How does a binder grip a surface where greasy side chains lie among acidic ones and stretches of polar backbone? Covering nonpolar atoms is favorable, but any polar group that loses its water needs a new partner. That is the problem posed by this site on a DUF3304 domain-containing protein from Pseudomonadota.

The target sequence is: MGIAACRQHDPAEDGMPVTLTGIDHLADHLSVQEFSVDGTSGAQAGKGGTTVCCVMLPYKWHPDTRVTVRWNVTNWRDCKGDEYEAVVPVEKYDEPDHMWVHFLADGKVRVVSSAYGAAKANAPGSRHPVKDPIPKKHPWDDYPPFVHCKKSFE

The starting minibinder, 91 residues long, is: GKGSILVAFLPVEVAGKDHYVAITLMQRKRQLKFVLFDAKTLKLVKAKSFFINSLDPEHEQTEKNKVLATLPGEKFLITLTEEKIDIEEVN

Computed backbone of the complex, before any changes:
């Protein structure tokens, strides 16, 4: 009895779903309340505690591997929000793993696929941002909701 | 809040074209989510979620484009079509 024929393997068509986490490196008065990657909602970006599923990554990384990231930046001091979108290259990985979406202080976005969390940014072989510390405060520590910005961030 | 857990990842066929579906459990929201990906591009095509009463779903692919999700006291038939991800509670 022969093995049933399968569709021929095509590396561009083969991949796996990965979970994702948004990490917010922005100033203390700013936050990323919502983001998405290729249409998959990432919820609020924060200090690395929220994991959502899923975006697919190819098993084999190639230089054109990229995702579309949409996100907002909520300014709790000035009571306003802005929305952004960028096509972001996924940085080189050996195997696809958890996707880390870094919202950097300068407004750029980096997308890192790694089994290592952002806490291992200084580890040898880490691809996480090492120069961009994650602030320890949340904006709502200084700007309580419904007190400072009563009209909300429409 | 708590994130999503990947329950299953299955090859499926929608309108004669190869796809993948990821079945995810959103524990805090008590929802099951189906995320459909194009097999060639690996990009999201559509997704749909629905409420469930238990956090212990089982699944069975019953046809190339259909999945049966079974939980204590409830059963759902998910049909993947070109137009939508259809969710039907069944006996």
């Amino acid at each position: 009895m022969g093995i049933a024929a399968c569709r021929q393997h095509d590396p561009a068509e083969d991949g796996m779903p990965v979970t994702l986490t948004g990490i917010d490196h922005l100033a203390d008065h700013l936050s990323v309340q919502e983001f998405s990657v290729d249409g998959t909602s990432g919820a609020q970006a924060g200090k690395g505690g929220t994991t959502v599923c899923c975006v697919m990554l190819p098993y084999k990384w190639h230089p054109d591997t990229r995702v579309t990231v949409r996100w907002n930046v909520t300014n709790w001091r000035d009571c306003k929000g802005d929305e952004y979108e960028a096509v972001v290259p996924v940085e080189k990985y050996d195997e696809p793993d958890h996707m880390w979406v870094h919202f950097l202080a300068d407004g750029k976005v980096r997308v890192v696929s790694s089994a290592y969390g952002a806490a291992k940014a200084n580890a040898p072989g880490s691809r996480h941002p090492v120069k961009d510390p994650i602030p320890k405060k949340h904006p709502w520590d200084d700007y309580p909701p419904f007190v400072h910005c009563k009209k909300s961030f429409e | 809040g708590k994130g999503s857990i990947l329950v299953a990842f299955l090859p499926v066929e929608v309108a004669g074209k190869d796809h993948y579906v990821a079945i995810t459990l959103m524990q805090r929201k008590r929802q099951l989510k189906f995320v459909l990906f194009d097999a060639k591009t690996l990009k999201l095509v559509k997704a749909k979620s629905f409420f469930i009463n238990s956090l212990d779903p089982e699944h069975e692919q019953t046809e190339k484009n259909k999945v049966l999700a079974t939980l204590p006291g409830e059963k759902f038939l998910i049909t993947l079509t070109e137009e939508k991800i259809d969710i039907e509670e069944v006996n």

Every complex here is a computed model, and every outcome a prediction drawn from it rather than a measurement. Each mutant carries replacements in the binder and is compared with the running best, initially the starting design.

Problem: What happens when we change the binder's loop residue Ser4 to Phe?

Solution: The mutant ranks worse. Serine rests against target Val52, whereas with phenylalanine no reliable binding arrangement emerges. The ring may be too bulky for this spot.

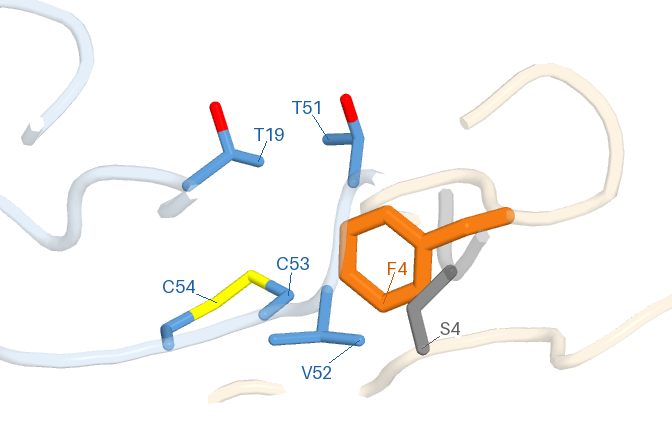
Ser4 to Phe, overlaid on the earlier pose, with the old side chain gray, the new one orange, and target residues including Thr51, Val52 and Cys53 blue. Dashes in these pictures mark polar contacts in a single prediction; only those that persist from model to model count as bonds in the text.

Problem: In the binder's third strand, how does Phe37 to Ile fare?

Solution: It is predicted to be harmful. Phenylalanine covers target Cys54, Val55 and Met56, and the isoleucine mutant cannot be placed with confidence. Both residues are hydrophobic, so shape probably matters.

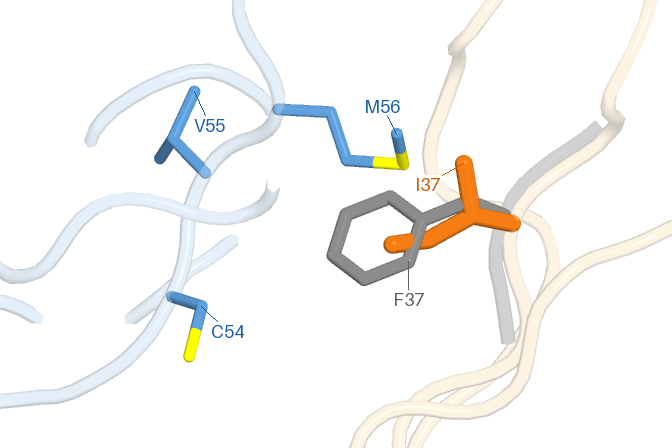
Phe37 to Ile, overlaid on the earlier pose beside target Cys54, Val55 and Met56.

Problem: What about Ser4 to Asp?

Solution: This ranks far better and becomes the running best. Aspartate keeps the contact with target Val52, lies against Cys53 and hydrogen-bonds to its backbone, while its own main chain pairs with that of target Thr51. Elsewhere, binder Leu6 reaches target Pro17, and binder Lys33 hydrogen-bonds to the Cys53 backbone. A short hydrogen-bond acceptor seems to suit this stretch of exposed main chain.

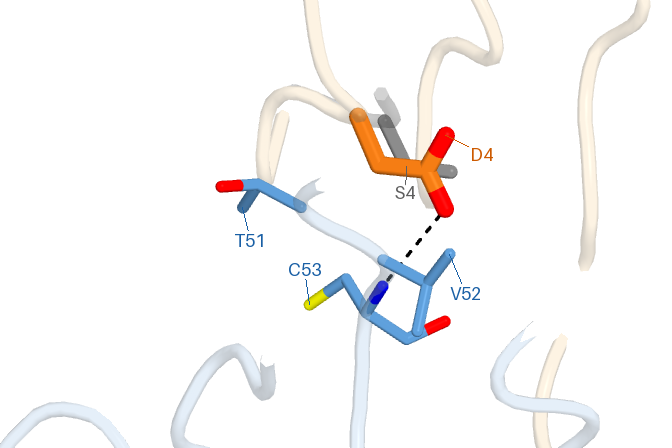
Ser4 to Asp, with target Thr51, Val52 and Cys53.

Problem: Suppose we change Phe9 to Asp in the first strand. What follows?

Solution: The design ranks far worse. The ring sits on target Met16, Pro17 and Met56; with aspartate, the model finds no convincing complex. A carboxylate is probably costly to bury among those nonpolar side chains.

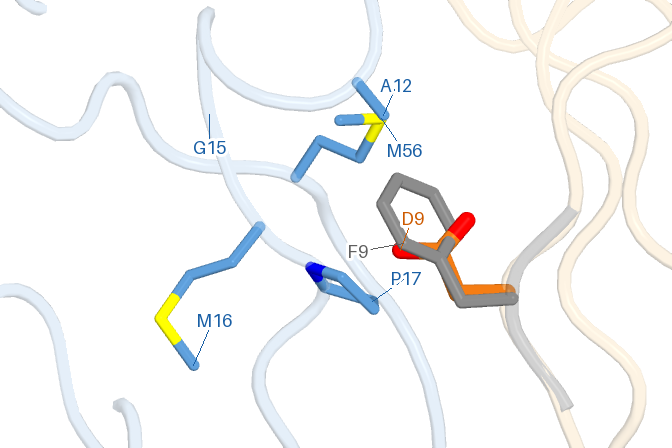
Phe9 to Asp, superimposed on the earlier pose near target Met16, Pro17 and Met56.

Problem: How do Leu6 to Pro and Tyr20 to Thr, in the first and second strands, do together?

Solution: The pair is predicted to be very harmful. Leucine touches target Pro17 and Cys53, while proline meets Thr19 instead. Tyrosine contacts target Pro11, Ala12 and Met56 and hydrogen-bonds to the Pro11 and Ala12 backbone; threonine bonds to target Glu13 and touches Pro17.

The binder shifts, and despite fresh contacts elsewhere, its Phe9 leaves target Met56 and its Lys43 lets go of the backbone of target Arg66. Proline may distort the strand, but neither replacement can be blamed alone.

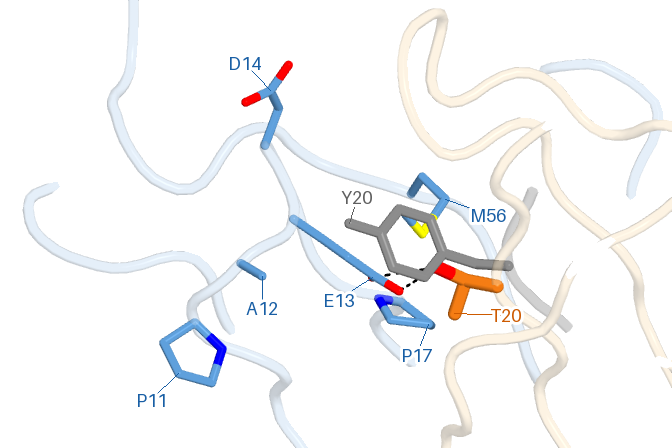
Tyr20 to Thr, with target Pro11, Ala12, Glu13, Pro17 and Met56.

Problem: What comes of Val12 to Ala, in the first strand?

Solution: It ranks better, so Ala12 joins Asp4 in the running best. Neither side chain touches the target consistently, and the contacts leave the gain unexplained.

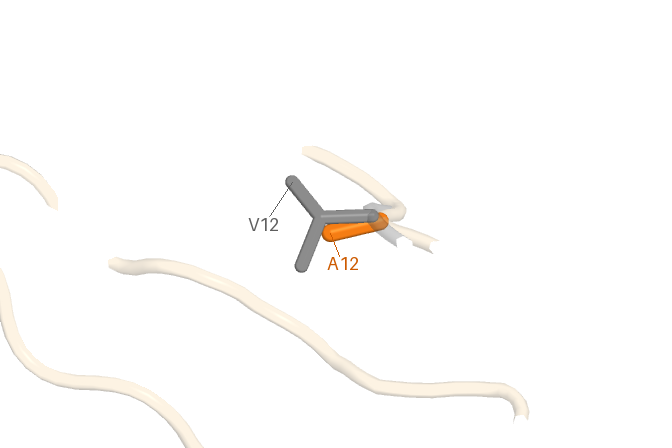
Val12 to Ala, with no target residue near enough to draw.

Problem: Where does Phe37 to Val rank when combined with the loop replacement Leu44 to Gln?

Solution: It ranks far worse. Phenylalanine lies over target Cys54, Val55 and Met56, and leucine against target Thr40, but the mutant has no trustworthy placement. Both replacements remove nonpolar surface, and their effects cannot be separated.

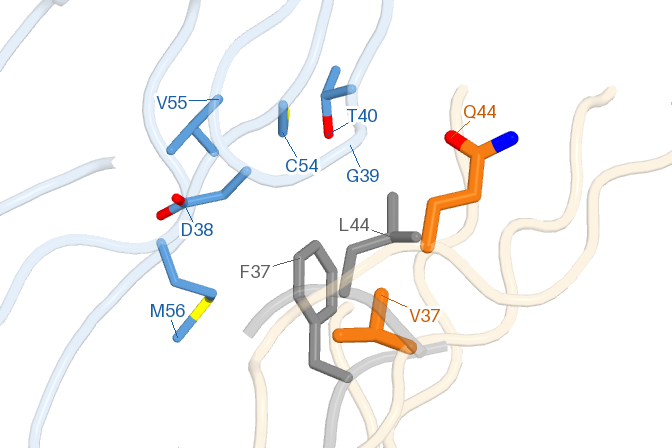
Phe37 to Val and Leu44 to Gln, with target Thr40, Cys54, Val55 and Met56.

Problem: What does Leu42 to Arg do in that same loop?

Solution: The replacement is predicted to be harmful. Leucine contacts target Asp14, Met56 and Pro58. Arginine retains Met56 and Pro58 but loses Asp14, so the added charge earns no salt bridge there.

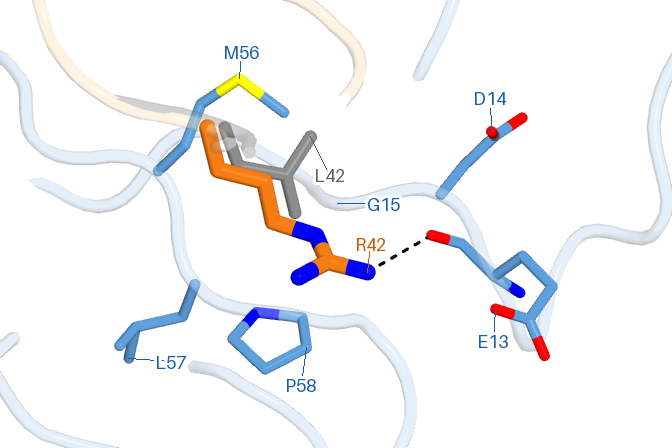
Leu42 to Arg, with target Glu13, Asp14, Met56 and Pro58.

Problem: How does Phe9 to Val compare with the running best?

Solution: It ranks far worse. Phenylalanine spans target Pro17 and Met56, while valine leaves the binder's position uncertain. Valine is nonpolar too, but presumably too short to bridge them.

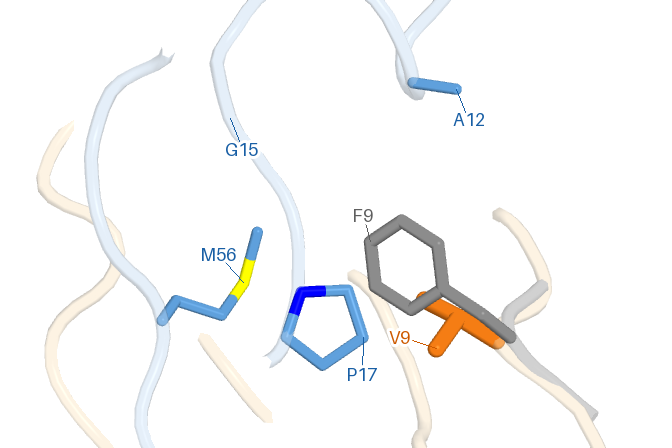
Phe9 to Val, laid over the earlier pose beside target Pro17 and Met56.

Problem: And if we change Leu42 to Phe?

Solution: This is predicted to be very harmful. Leucine's fit against target Asp14, Met56 and Pro58 gives way to a complex that cannot be modelled reliably. The larger, rigid ring may be awkward to accommodate.

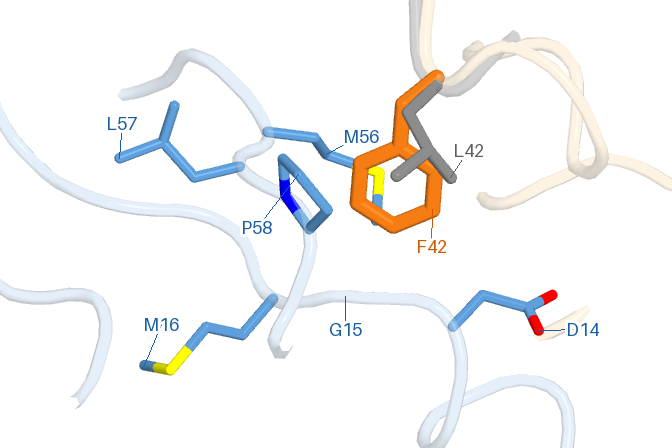
Leu42 to Phe, overlaid on the earlier pose near target Asp14, Met56 and Pro58.

Problem: In the binder's opening loop, what is the effect of Gly3 to Gln?

Solution: It is predicted to be harmless, ranking about level, and Gly3 stays. Glycine only grazes target Thr51, whereas glutamine hydrogen-bonds to Thr51 and the backbone of target Gly49. Those bonds may merely repay the cost of shedding water and ordering a flexible side chain.

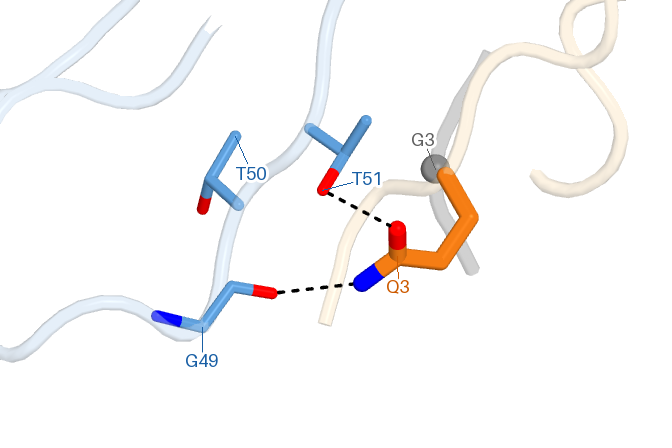
Gly3 to Gln, with target Gly49, Thr50 and Thr51.

Problem: What would you expect of Phe9 to Glu?

Solution: The mutant ranks far worse. The ring that covers target Pro17 and Met56 is gone, and no dependable arrangement results. Glutamate reaches farther than aspartate but likely pays a similar price for its charge.

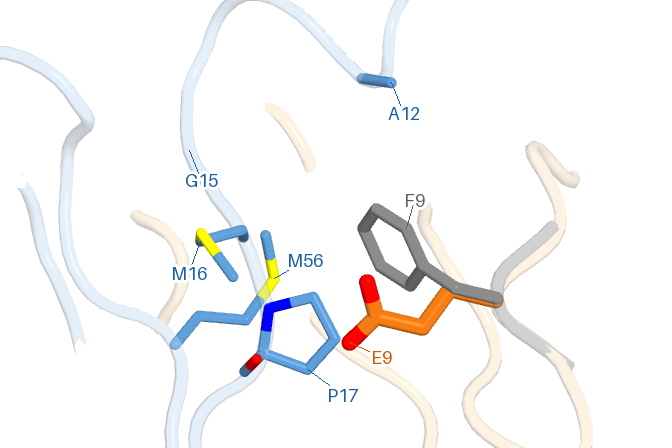
Phe9 to Glu, superimposed on the earlier pose near target Met16, Pro17 and Met56.

Problem: Phe9 to Tyr adds a hydroxyl to the ring. How does that rank?

Solution: It ranks worse. Tyrosine keeps target Pro17 and touches Met16 but loses Met56, while binder Ala22 gains contact with Pro17. The penalty is milder than for valine or the acids, suggesting that the ring is valuable and the hydroxyl unwelcome.

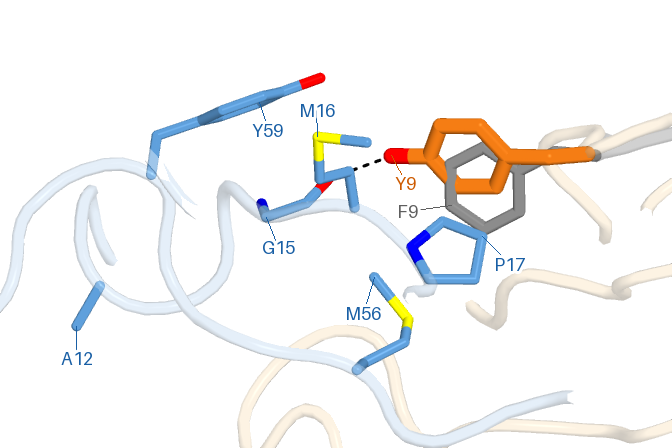
Phe9 to Tyr, with target Met16, Pro17, Met56 and Tyr59.

Problem: What does His19 to Tyr do in the second strand?

Solution: It is predicted to be harmful. Neither residue holds a lasting contact with the target, so the interface offers no explanation.

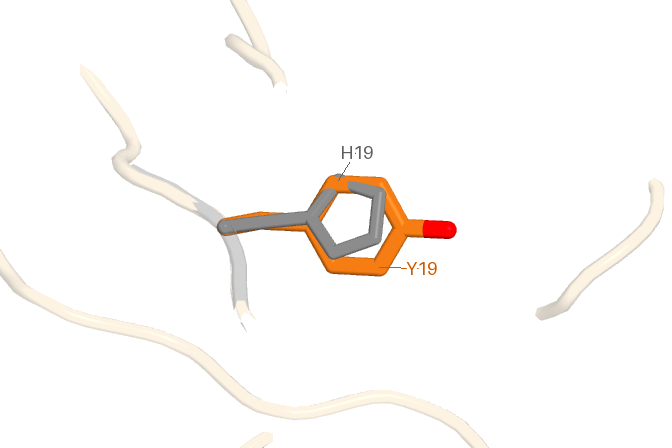
His19 to Tyr, with no target residue within drawing range.

Problem: Arg28 to Glu reverses a charge in a binder loop. What is the result?

Solution: The ranking is essentially unchanged, and Arg28 remains. Neither side chain steadily engages the target, which may be why either charge is tolerated.

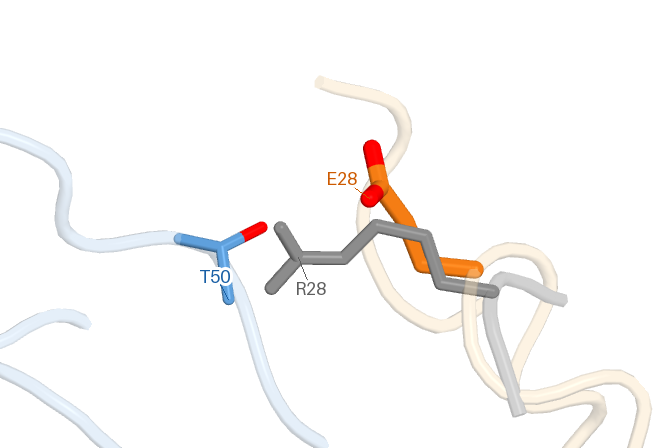
Arg28 to Glu, with target Thr50.

Problem: How does the design respond to Tyr20 to Trp?

Solution: It ranks far worse. In the running best, tyrosine touches target Pro11, Asp14 and Met56 and hydrogen-bonds to Asp14. Tryptophan keeps Pro11 and Met56 but loses Asp14 altogether. The phenol seems to combine nonpolar cover with a well-placed hydroxyl, which an indole cannot reproduce.

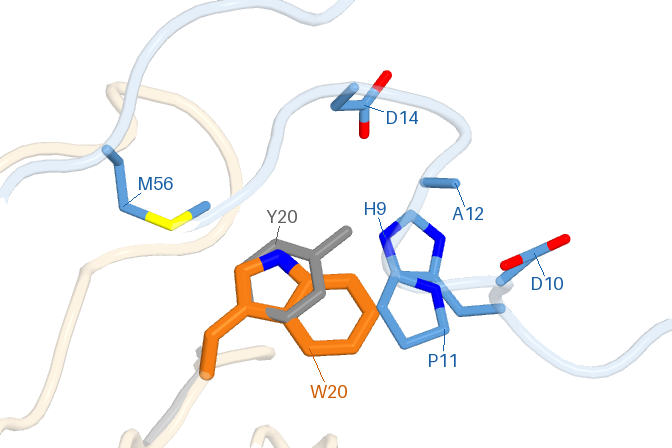
Tyr20 to Trp, with target Pro11, Asp14 and Met56.

Problem: What if Lys2 to Pro, in the opening loop, accompanies Thr24 to Val in the second strand?

Solution: The pair is predicted to be helpful, and both enter the running best. Position 2 has no persistent target contact before or after, and valine, like threonine, rests on target Cys53. A methyl may suit that sulfur better than a hydroxyl does, or proline may stiffen the loop; the credit cannot be divided.

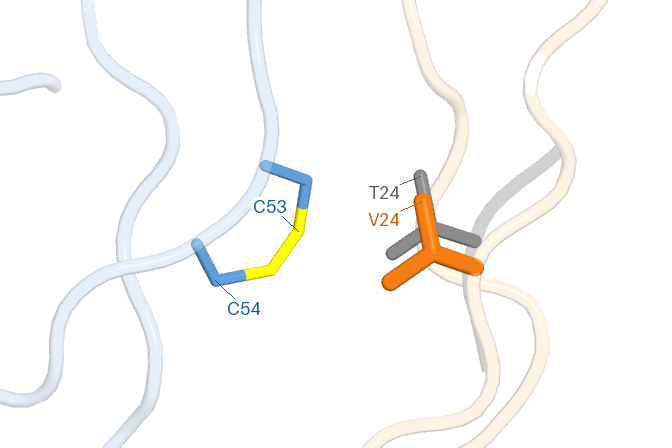
Thr24 to Val, with target Cys53 and Cys54.

Problem: With Pro2 and Val24 present, how does Leu42 to Phe fare?

Solution: It ranks worse. The ring keeps leucine's contacts with target Asp14, Met56 and Pro58 and adds Gly15 and Leu57. The contacts alone do not explain the decline, though crowding would fit both phenylalanine mutants.

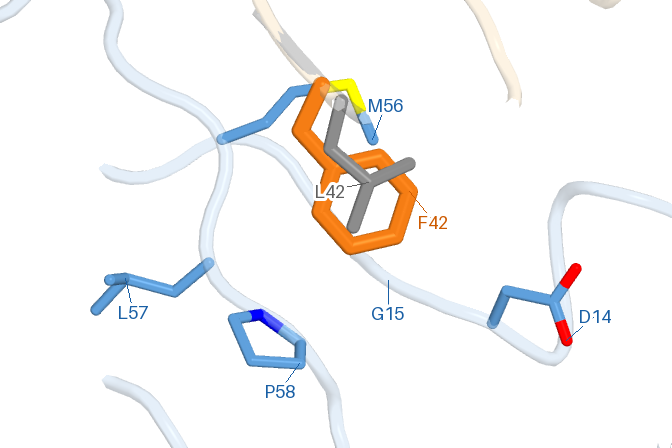
Leu42 to Phe, with target Asp14, Gly15, Met56, Leu57 and Pro58.

The best design overall carries Lys2 to Pro, Ser4 to Asp, Val12 to Ala and Thr24 to Val. It ranks far better than the start, and its interface is predicted with confidence.

Its sequence is: GPGDILVAFLPAEVAGKDHYVAIVLMQRKRQLKFVLFDAKTLKLVKAKSFFINSLDPEHEQTEKNKVLATLPGEKFLITLTEEKIDIEEVN

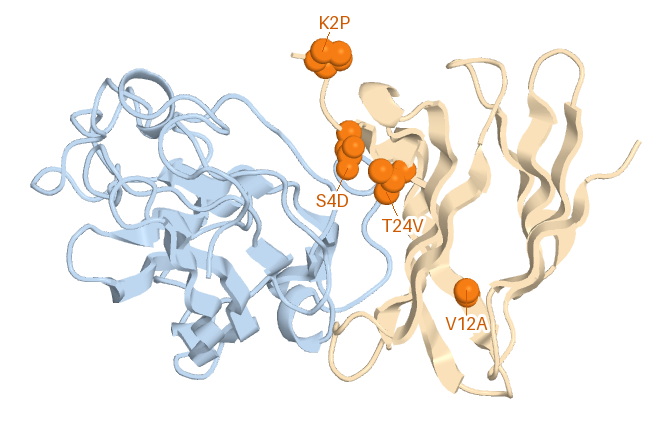
The whole final complex, with the target pale blue, the binder pale orange, and side chains that differ from the start as orange spheres.

What, then, does this target want? The predictions favor a nonpolar cluster around target Met56, built from phenylalanine at binder positions 9 and 37, leucine at 42, and a tyrosine at 20 that also hydrogen-bonds to target Asp14. Along target Thr51 to Cys53, they favor backbone hydrogen bonds from binder Asp4 and Lys33, with binder Leu6 and Val24 against Cys53. Binder Lys43 adds a modelled salt bridge to target Asp38, though no mutant tests it directly.

The predictions argue against acids, valine or an added hydroxyl at binder position 9, branched aliphatic residues at 37, arginine or phenylalanine at 42, tryptophan at 20 and phenylalanine at 4. Extra contacts alone do not secure a better ranking: the favored side chains match the nonpolar patch in shape and give the target's backbone a polar partner.